Engineer: The target is a bAvd-like domain-containing protein from Bacteria, possibly one domain of a longer protein: MSSGSIPTVYVQWETFLHWLLDRTEGFPKRLRFTLTSRIDNRALDVFERLVEARYSRDKINLLSAINRDLEILRLLLRIAHDRRALDHRAFDHATVQIDTTGRMIGGWLRQQRQRSNTR
The starting binder is an antibody Fv, heavy chain then light chain: VH: EVQLVESGGGLVQPGGSLRLSCAASGFTFNYRYMHWVRQAPGKGLEWVASISRSFSLTYYADSVKGRFTISADTSKNTAYLQMNSLRAEDTAVYYCARDGKPDTPIPFGYWGQGTLVTVSS VL: DIQMTQSPSSLSASVGDRVTITCRASQSIDDFLAWYQQKPGKAPKLLIYSADSLQSGVPSRFSGSRSGTDFTLTISSLQPEDFATYYCQQGFTDGITFGQGTKVEIK

This is the structural model for those sequences.
Amino acid sequence: MSSGSIPTVYVQWETFLHWLLDRTEGFPKRLRFTLTSRIDNRALDVFERLVEARYSRDKINLLSAINRDLEILRLLLRIAHDRRALDHRAFDHATVQIDTTGRMIGGWLRQQRQRSNTR
Amino acid sequence: EVQLVESGGGLVQPGGSLRLSCAASGFTFNYRYMHWVRQAPGKGLEWVASISRSFSLTYYADSVKGRFTISADTSKNTAYLQMNSLRAEDTAVYYCARDGKPDTPIPFGYWGQGTLVTVSS
Amino acid sequence: DIQMTQSPSSLSASVGDRVTITCRASQSIDDFLAWYQQKPGKAPKLLIYSADSLQSGVPSRFSGSRSGTDFTLTISSLQPEDFATYYCQQGFTDGITFGQGTKVEIK
């Protein structure tokens, strides 16, 4: 059976990205140019790197950078929760989505390292 | 309530064309992938194509790439599958589907009833 | 490509029997596996997602489990309405792939 070329991790991240941007739109104005912008930019950077990884021969470096972005996002979202910009349910949801993406990135990295080590 | 209704199936000769429609209700085409999955008579399920409405990204199974085009019209809340250069092996019931879980990228939680495409001479 | 090998291709069982259906992935897919039920002439219906999570509205006699790359759908006490074909589906990192299906026939 021919497998499709749909990049499953893009479906995961694009869905979360829109949810997250809707949440950060509601953050207090005092956070707009600090916490909000950092969260939004980091989440958009992940999506941009995912798209680049589709076409690049340097996938391992891009996927590793996404892992670092995901760690930074976890921190920023914990801060947003601590400052009551995210309620507990929204924070739990975001945590699950970031962890799910991280497991997909890990799987993709494993595939790329296996292809590099053709034995 | 989310509903998906396919239409446009029928009998067509090899080399012909058909356009399938998937009319959606109960949600808008915002930031969600829509999918086409087909099932040949007596056979299993095969993914065909996907589209992200918001980014116009499209994806195709190798068996249909270059012959089929997935698209969407947000004003009509409808996805389409344009099928060209049809072959006998394209004979199947075609389902449209949408993911239904925000924390899981690929369970197809919502399906239409299907529309039959028969390609024969 | 990630291939899903589903077994058995068909089985016959009596009402009340415990039925198990297996899917094996050709590589690790973590828990990104779904199970569908399809009755003749109808669209597939999602039963299980994330390997072992029961979809809303699905009877509790259905359950899913994972051991490494082996996934199992279990029907604890088969009912007449469970006559159907069952499909697994992976959706990890490498596209979308369905198993070949398992037809469950009620004696």
Where does it sit?

Analyst: Mostly on the target's helices, from Pro7 to Trp19 and from His93 to Arg115, with Phe47, Val51 and Arg54 alongside and the Gly4-Ser5-Ile6 loop at the edge. Heavy-chain Tyr33 packs on target Ile6, Val11 and Glu14 and hydrogen-bonds to Glu14. Light-chain Asp30 and Asp31 form salt bridges with target Arg103, while light-chain Phe32 and Phe92 pack around Arg103 and Met104. Residues are numbered sequentially along each chain. Every structure and binding effect discussed here is computed, and none is an experimental finding.

Engineer: The first candidate carries three replacements: heavy-chain Y31W in CDR-H1, light-chain F32I in CDR-L1 and light-chain F92N in CDR-L3. Is binding gained or reduced?

Analyst: Reduced, by a large predicted margin, so the parent sequence stays. In the parent, heavy-chain Tyr31 packs on target His18. Light-chain Phe32 lies on Thr100, Arg103 and Met104, and Phe92 covers Arg103, Met104 and Gly107 while its backbone hydrogen-bonds to Thr8. The candidate gives no reliable arrangement to compare. Two aromatic rings are lost from the light chain, which may matter, but the three replacements can't be separated.

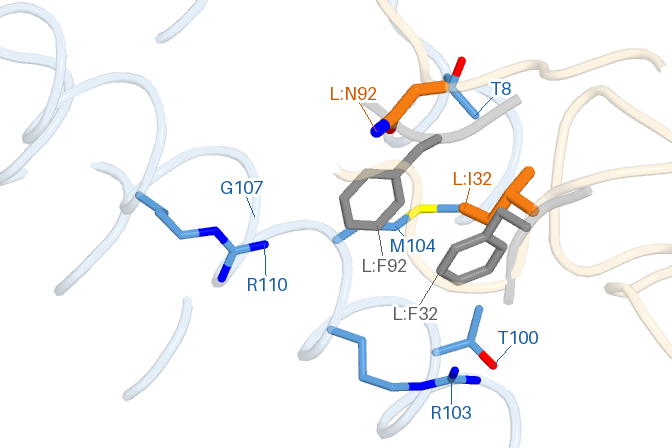
Close-up of light-chain F92N and F32I laid onto the parent's pose, with old side chains gray, new ones orange and target Thr8, Thr100, Arg103, Met104, Gly107 and Arg110 blue. These views use one predicted model apiece and draw its polar contacts as dashes; the text follows the consensus of the predictions, so the two can differ.

Engineer: Next is heavy-chain K101T, in CDR-H3. Would it disrupt binding to the target?

Analyst: No, it is predicted to enhance binding, and it becomes part of the parent sequence. Neither Lys101 nor Thr101 holds a lasting contact with the target, so the contacts at this position don't explain the gain. Changes appear nearby: heavy-chain Arg53 now packs on target Glu14, the backbone of Asp103 hydrogen-bonds to Gln97, and Ile106 reaches Val11. Hydrogen bonds from heavy-chain Ser52 to Glu14 and from Asp62 to Ser2 disappear.

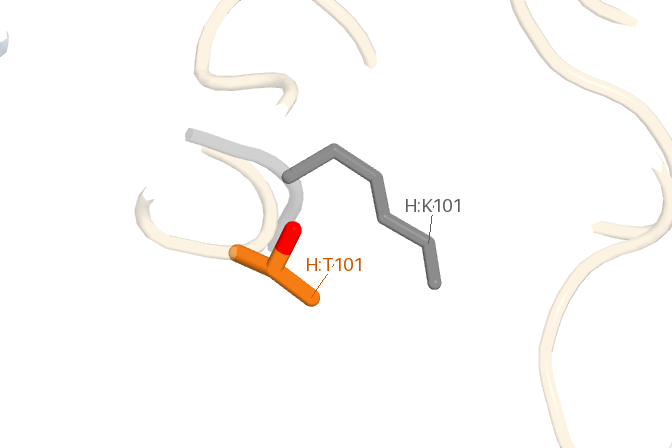
Close-up of heavy-chain K101T, where no target residue is close enough to be drawn.

Engineer: Now light-chain G95Y, in CDR-L3. How does that candidate bind compared with the parent?

Analyst: Far more weakly, according to the prediction, and it is dropped. Gly95 has no side chain; it meets the target through a hydrogen bond between its backbone and that of target Ile6. With tyrosine there, the model finds no dependable pose. A likely reason is size: a bulky ring has to fit where there was only a hydrogen.

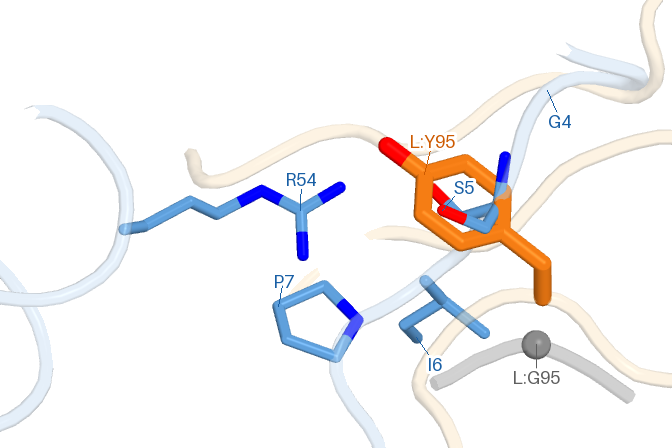
Close-up of light-chain G95Y laid onto the parent's pose, with target Gly4, Ser5, Ile6, Pro7 and Arg54.

Engineer: Three heavy-chain replacements together: S54K in CDR-H2, with P105F and I106S in CDR-H3. Is binding gained or reduced?

Analyst: Reduced, and the predicted loss is large; the parent stands. Before the change, Ser54 is only marginally in touch with target Glu14, Pro105 packs on Val11 and Thr15, and Ile106 packs on Thr8, Val11 and Met104. The candidate's own contacts can't be read with any confidence. Serine is smaller and more polar than isoleucine, so I106S probably suits the greasy Val11 and Met104 poorly, but the trial doesn't isolate it.

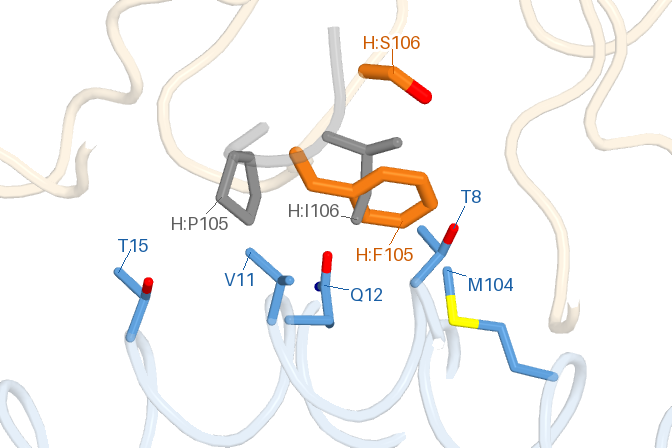
Close-up of heavy-chain P105F and I106S, with target Thr8, Val11, Gln12, Thr15 and Met104.

Engineer: Back to CDR-H1, with heavy-chain Y31R alone. Would that disrupt binding?

Analyst: No, predicted binding looks essentially undisturbed, and with no improvement the parent keeps Tyr31. The tyrosine is only lightly in touch with target His18. Arginine instead forms a salt bridge with target Asp22, as opposite charges allow. Elsewhere, light-chain Asp94 trades a hydrogen bond to Ser5 for one to Gln111 and a salt bridge with Arg115, and heavy-chain Asp62 loses its bond to the backbone of Gly4. The new charge pairing seems to bring no net benefit.

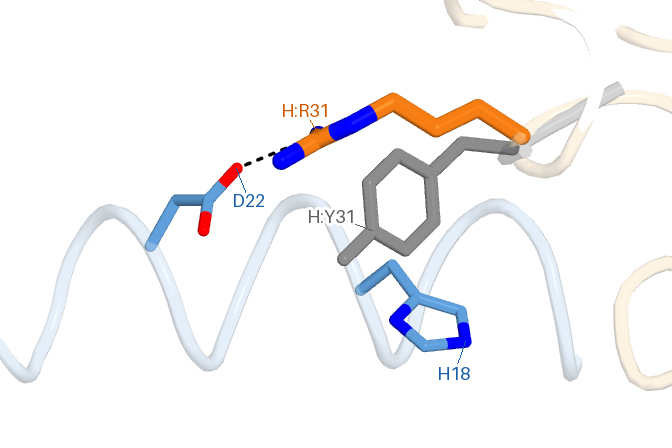
Close-up of heavy-chain Y31R, with target His18 and Asp22.

Engineer: The next candidate combines heavy-chain R53I in CDR-H2 with D103E and I106L in CDR-H3. How does it bind compared with the parent?

Analyst: More tightly, by prediction, so all three replacements are carried forward. Arg53 had packed on target Glu14 and His18, whereas Ile53 has no lasting contact. Glu103 loses the backbone hydrogen bond that Asp103 made to Gln97. Leu106 still packs on Thr8 and Met104, exchanging Val11 for Gln12. Around them, heavy-chain Tyr33 adds packing on Tyr10, Ser52 hydrogen-bonds to Glu14 and Ser54 to His18, while light-chain Asp94 lets go of Ser5. Those gains may outweigh the losses, though no single replacement can claim the credit.

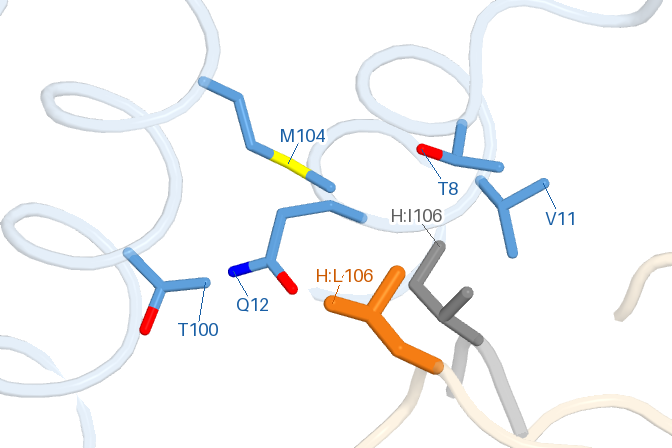
Close-up of heavy-chain I106L, with target Thr8, Val11, Gln12, Thr100 and Met104.

Engineer: Light-chain position 95 again, this time G95M. Is binding gained or reduced?

Analyst: Neither; the prediction puts it about level, and the parent keeps Gly95. The backbone hydrogen bond to target Ile6 goes, and Met95 packs on Ser5 instead. Heavy-chain Trp47 shifts from Ser5 and Ile6 to Pro7, Leu57 picks up Phe47 and Arg54, and Ser54 loses its bond to His18. Methionine is slimmer and more flexible than tyrosine, which may be why it is tolerated here.

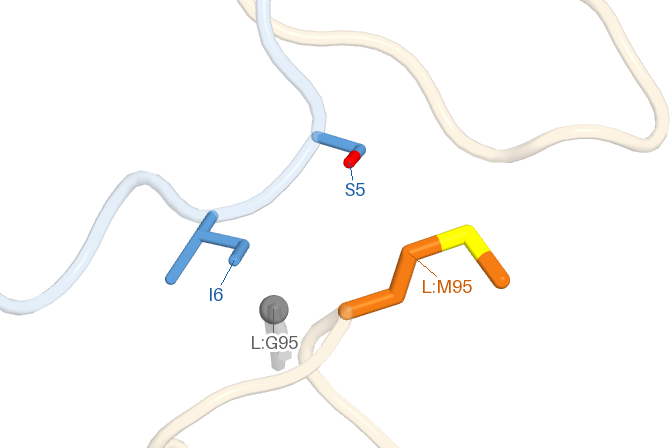
Close-up of light-chain G95M, with target Ser5 and Ile6.

Engineer: Two heavy-chain replacements: R32L in CDR-H1 and Y59N in CDR-H2. Would they disrupt binding?

Analyst: Yes, binding is predicted to be badly disrupted, and the parent is unchanged. Arg32 has only a glancing contact with target Thr15, but Tyr59 packs on Ile6, Pro7, Tyr10 and Arg54. The candidate settles into no trustworthy pose. Asparagine is small and has no ring to cover those four residues, so Y59N is the likelier culprit, though the pair was never split.

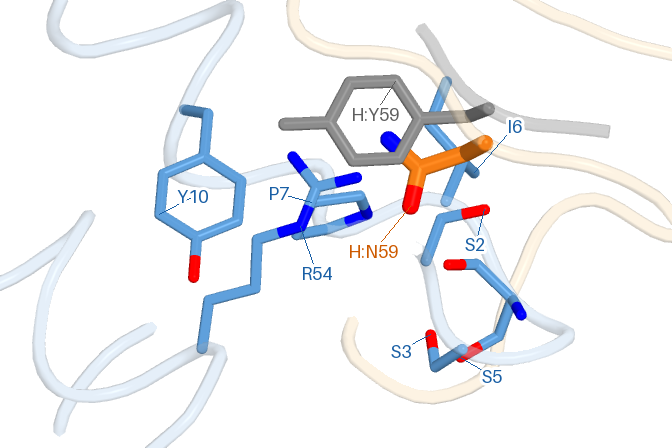
Close-up of heavy-chain Y59N, with target Ser2, Ser3, Ser5, Ile6, Pro7, Tyr10 and Arg54.

Engineer: Then two in CDR-L3, light-chain G91V and I96F. How does this candidate compare with the parent?

Analyst: It is expected to bind more tightly, and both replacements join the parent sequence. The backbone of Gly91 had hydrogen-bonded to target Thr8; Val91 gives that up for slight contact with Thr8 and Met104. Ile96 had packed on Ile6 and Thr8, while Phe96 packs on Pro7 and Thr8. Heavy-chain Trp47 also moves from Ser5 and Ile6 onto Pro7, and Leu57 now packs on Phe47 and Arg54. Phenylalanine's broad, greasy ring may suit Pro7, but the two replacements came together.

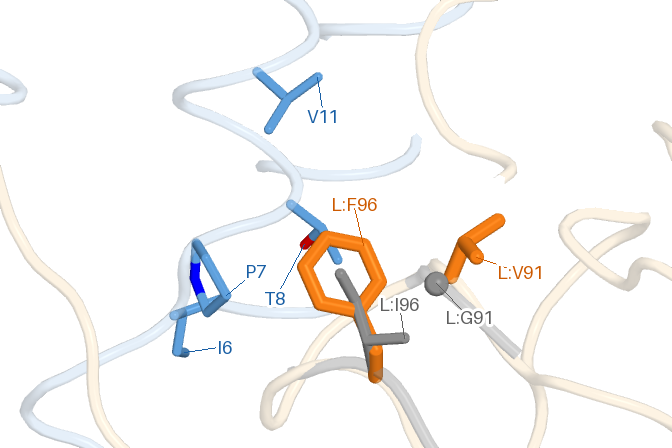
Close-up of light-chain I96F and G91V, with target Ile6, Pro7, Thr8 and Val11.

Engineer: What about heavy-chain L106Y, in CDR-H3? Is binding gained or reduced?

Analyst: Reduced, with a large predicted drop, so Leu106 stays. The leucine packs on target Thr8, Val11 and Met104; the tyrosine keeps Thr8 and Met104 but loses Val11. Other packing goes too: heavy-chain Trp47 on Pro7, Glu103 on His93, and light-chain Asp30 on Arg103. The backbone of light-chain Val91 does regain a hydrogen bond to Thr8. Tyrosine is bulkier and more polar than leucine, which probably makes it a poor match for this greasy spot.

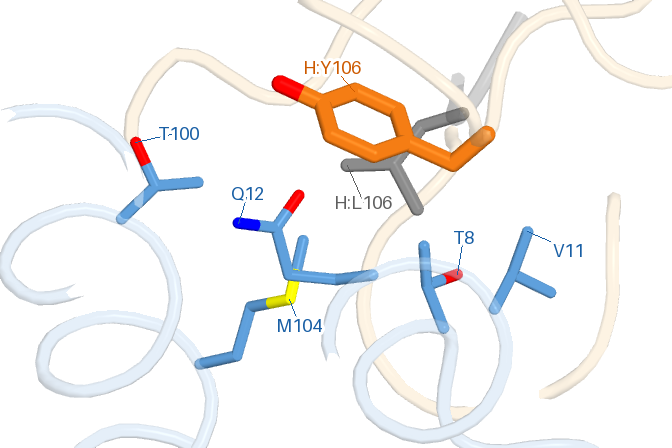
Close-up of heavy-chain L106Y, with target Thr8, Val11, Gln12, Thr100 and Met104.

Engineer: Now a triple: heavy-chain Y33N in CDR-H1, heavy-chain L106Q in CDR-H3 and light-chain T93L in CDR-L3. Would it disrupt binding?

Analyst: Yes, severely, by prediction, and the parent is kept. Tyr33 had packed on target Tyr10, Val11 and Glu14 and hydrogen-bonded to Glu14; Asn33 touches only Val11. Gln106 holds none of Leu106's contacts. Leu93 still packs on Ile6 and adds Trp108, but Thr93's hydrogen bond to Gln111 is gone. Two small or polar side chains now stand where larger ones had packed, a plausible cause, though the shares can't be divided.

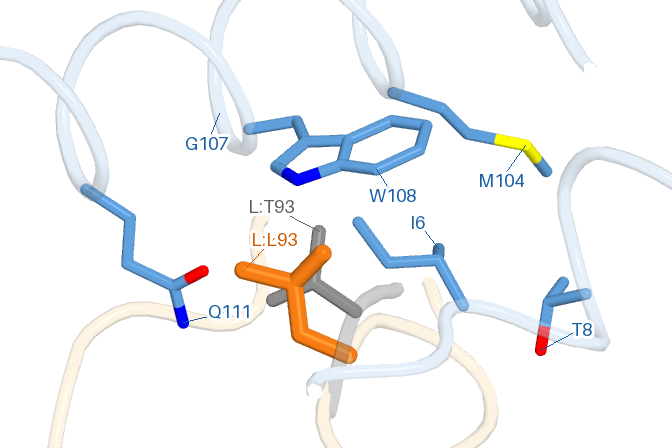
Close-up of light-chain T93L, with target Ile6, Thr8, Met104, Gly107, Trp108 and Gln111.

Engineer: Heavy-chain Y33I tests that CDR-H1 position by itself. How does it bind compared with the parent?

Analyst: More weakly, by a plain predicted margin, so Tyr33 remains. Ile33 still packs on target Val11 and Glu14, but the packing on Tyr10 and the hydrogen bond to Glu14 are lost. Heavy-chain Tyr59 also stops packing on Arg54. Isoleucine is greasy but has neither a ring nor a hydroxyl, and this spot appears to use both.

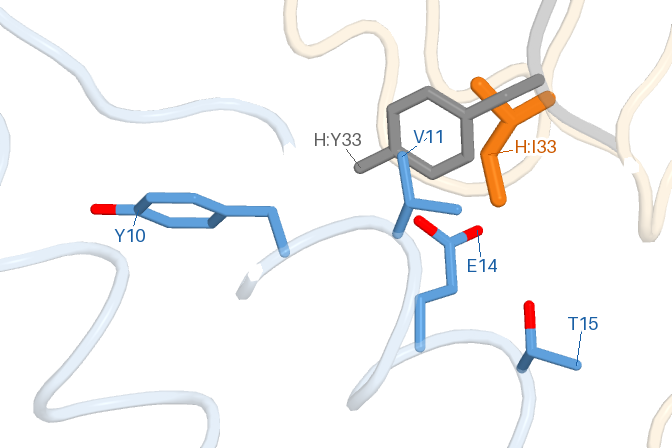
Close-up of heavy-chain Y33I, with target Tyr10, Val11, Glu14 and Thr15.

Engineer: Next, heavy-chain P102V in CDR-H3. Is binding gained or reduced?

Analyst: Gained, the prediction says, and Val102 enters the parent sequence. Pro102 only grazes target Thr15, His93 and Gln97. Val102 packs on Trp19 instead. A greasy side chain against a large aromatic one is a favorable pairing, and that probably contributes.

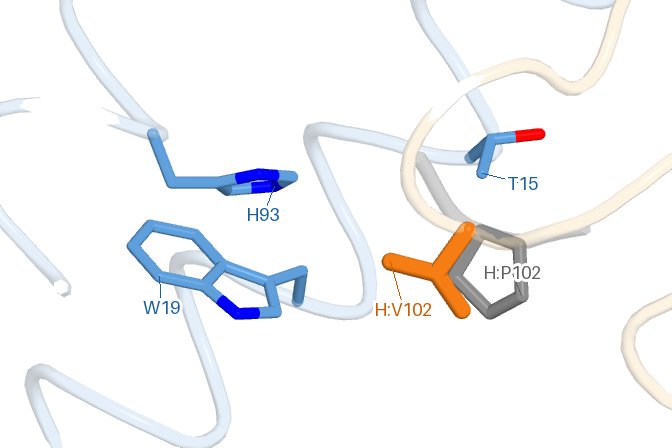
Close-up of heavy-chain P102V, with target Thr15, Trp19 and His93.

Engineer: Another triple: heavy-chain Y59W in CDR-H2, heavy-chain E103L in CDR-H3 and light-chain F32L in CDR-L1. Would it disrupt binding?

Analyst: No, predicted binding is roughly unchanged, and the parent is retained. Trp59 keeps its packing on target Pro7, Tyr10 and Arg54, loses Ile6, and swaps a hydrogen bond to Arg54 for one to Ser5. Leu103 packs on His93 but gives up the backbone bond to Gln97. Leu32 has only faint contact with Thr100 and Met104, where Phe32 had packed on both and on Arg103. Gains and losses may cancel, since tryptophan preserves a large ring at position 59.

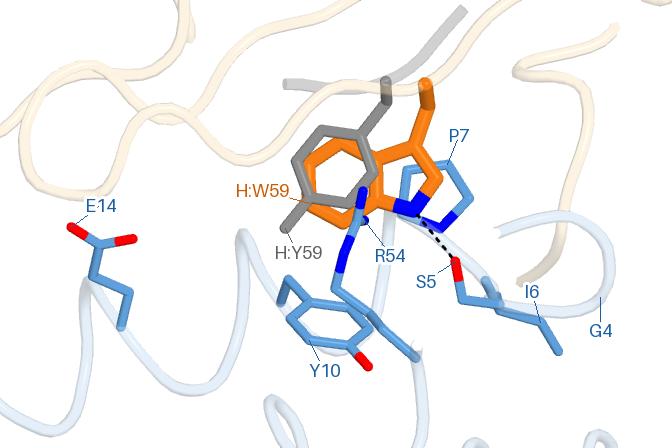
Close-up of heavy-chain Y59W, with target Gly4, Ser5, Ile6, Pro7, Tyr10, Glu14 and Arg54.

Engineer: And heavy-chain H35L, also in CDR-H1? How does that candidate compare?

Analyst: It is predicted to bind far more weakly, so His35 stays. The histidine makes only slight contact with target Val11, and the leucine version yields no pose worth interpreting. So little contact doesn't explain so large a loss.

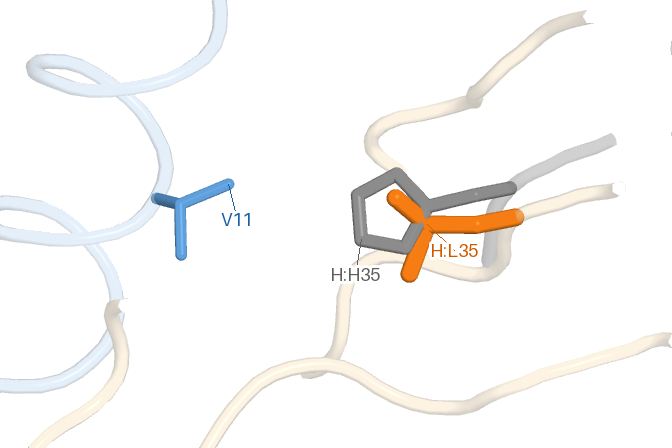
Close-up of heavy-chain H35L, with target Val11.

Engineer: So which sequence ends up as the overall best?

Analyst: The parent as it stood after P102V. It carries heavy-chain R53I, K101T, P102V, D103E and I106L, plus light-chain G91V and I96F, and is predicted to bind far better than the starting antibody: VH: EVQLVESGGGLVQPGGSLRLSCAASGFTFNYRYMHWVRQAPGKGLEWVASISISFSLTYYADSVKGRFTISADTSKNTAYLQMNSLRAEDTAVYYCARDGTVETPLPFGYWGQGTLVTVSS VL: DIQMTQSPSSLSASVGDRVTITCRASQSIDDFLAWYQQKPGKAPKLLIYSADSLQSGVPSRFSGSRSGTDFTLTISSLQPEDFATYYCQQVFTDGFTFGQGTKVEIK

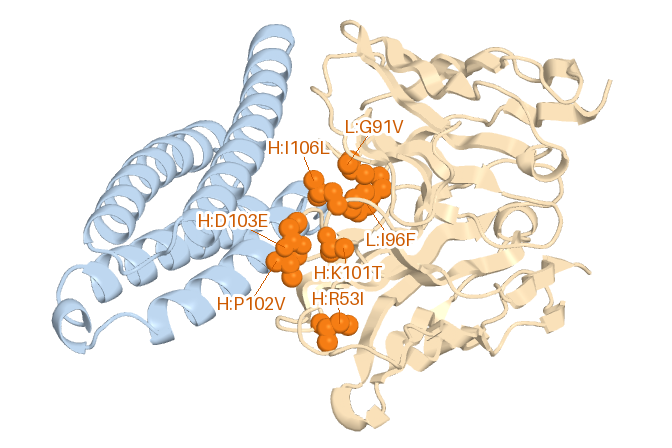
The whole final complex, with the target pale blue, the binder pale orange and the side chains that differ from the start shown as orange spheres.

Engineer: What does this target want from a binder?

Analyst: The predictions favor a ring with a hydroxyl at heavy-chain 33, where tyrosine meets target Tyr10, Val11 and Glu14; isoleucine alone weakens it. They favor a mid-sized greasy side chain at heavy-chain 106, against Thr8, Val11 and Met104. Leucine serves there and tyrosine alone does not, while serine and glutamine failed only in company. Heavy-chain 59 seems to want a large aromatic over Ile6, Pro7, Tyr10 and Arg54: tryptophan held level within a triple, and asparagine fell with a partner. Valine at heavy-chain 102 gains from Trp19.

On the light chain, Asp30 and Asp31 pair with the positive charge of Arg103; neither was varied, so keeping them is simply prudent. Phe92 packs beside them, and its only replacement came in a failed triple. Phe32 looks useful but less strict, since leucine was tolerated in one combination. Phe96 suits Pro7 and Thr8, though it arrived with Val91. Position 95 accepts glycine or methionine, but not tyrosine.

Heavy-chain 31 is permissive, with tyrosine and arginine about equal. Avoid bulk at light-chain 95, polar or oversized side chains at heavy-chain 106, and leucine at heavy-chain 35. The gain from K101T and the loss from H35L are reminders that direct contacts don't account for everything.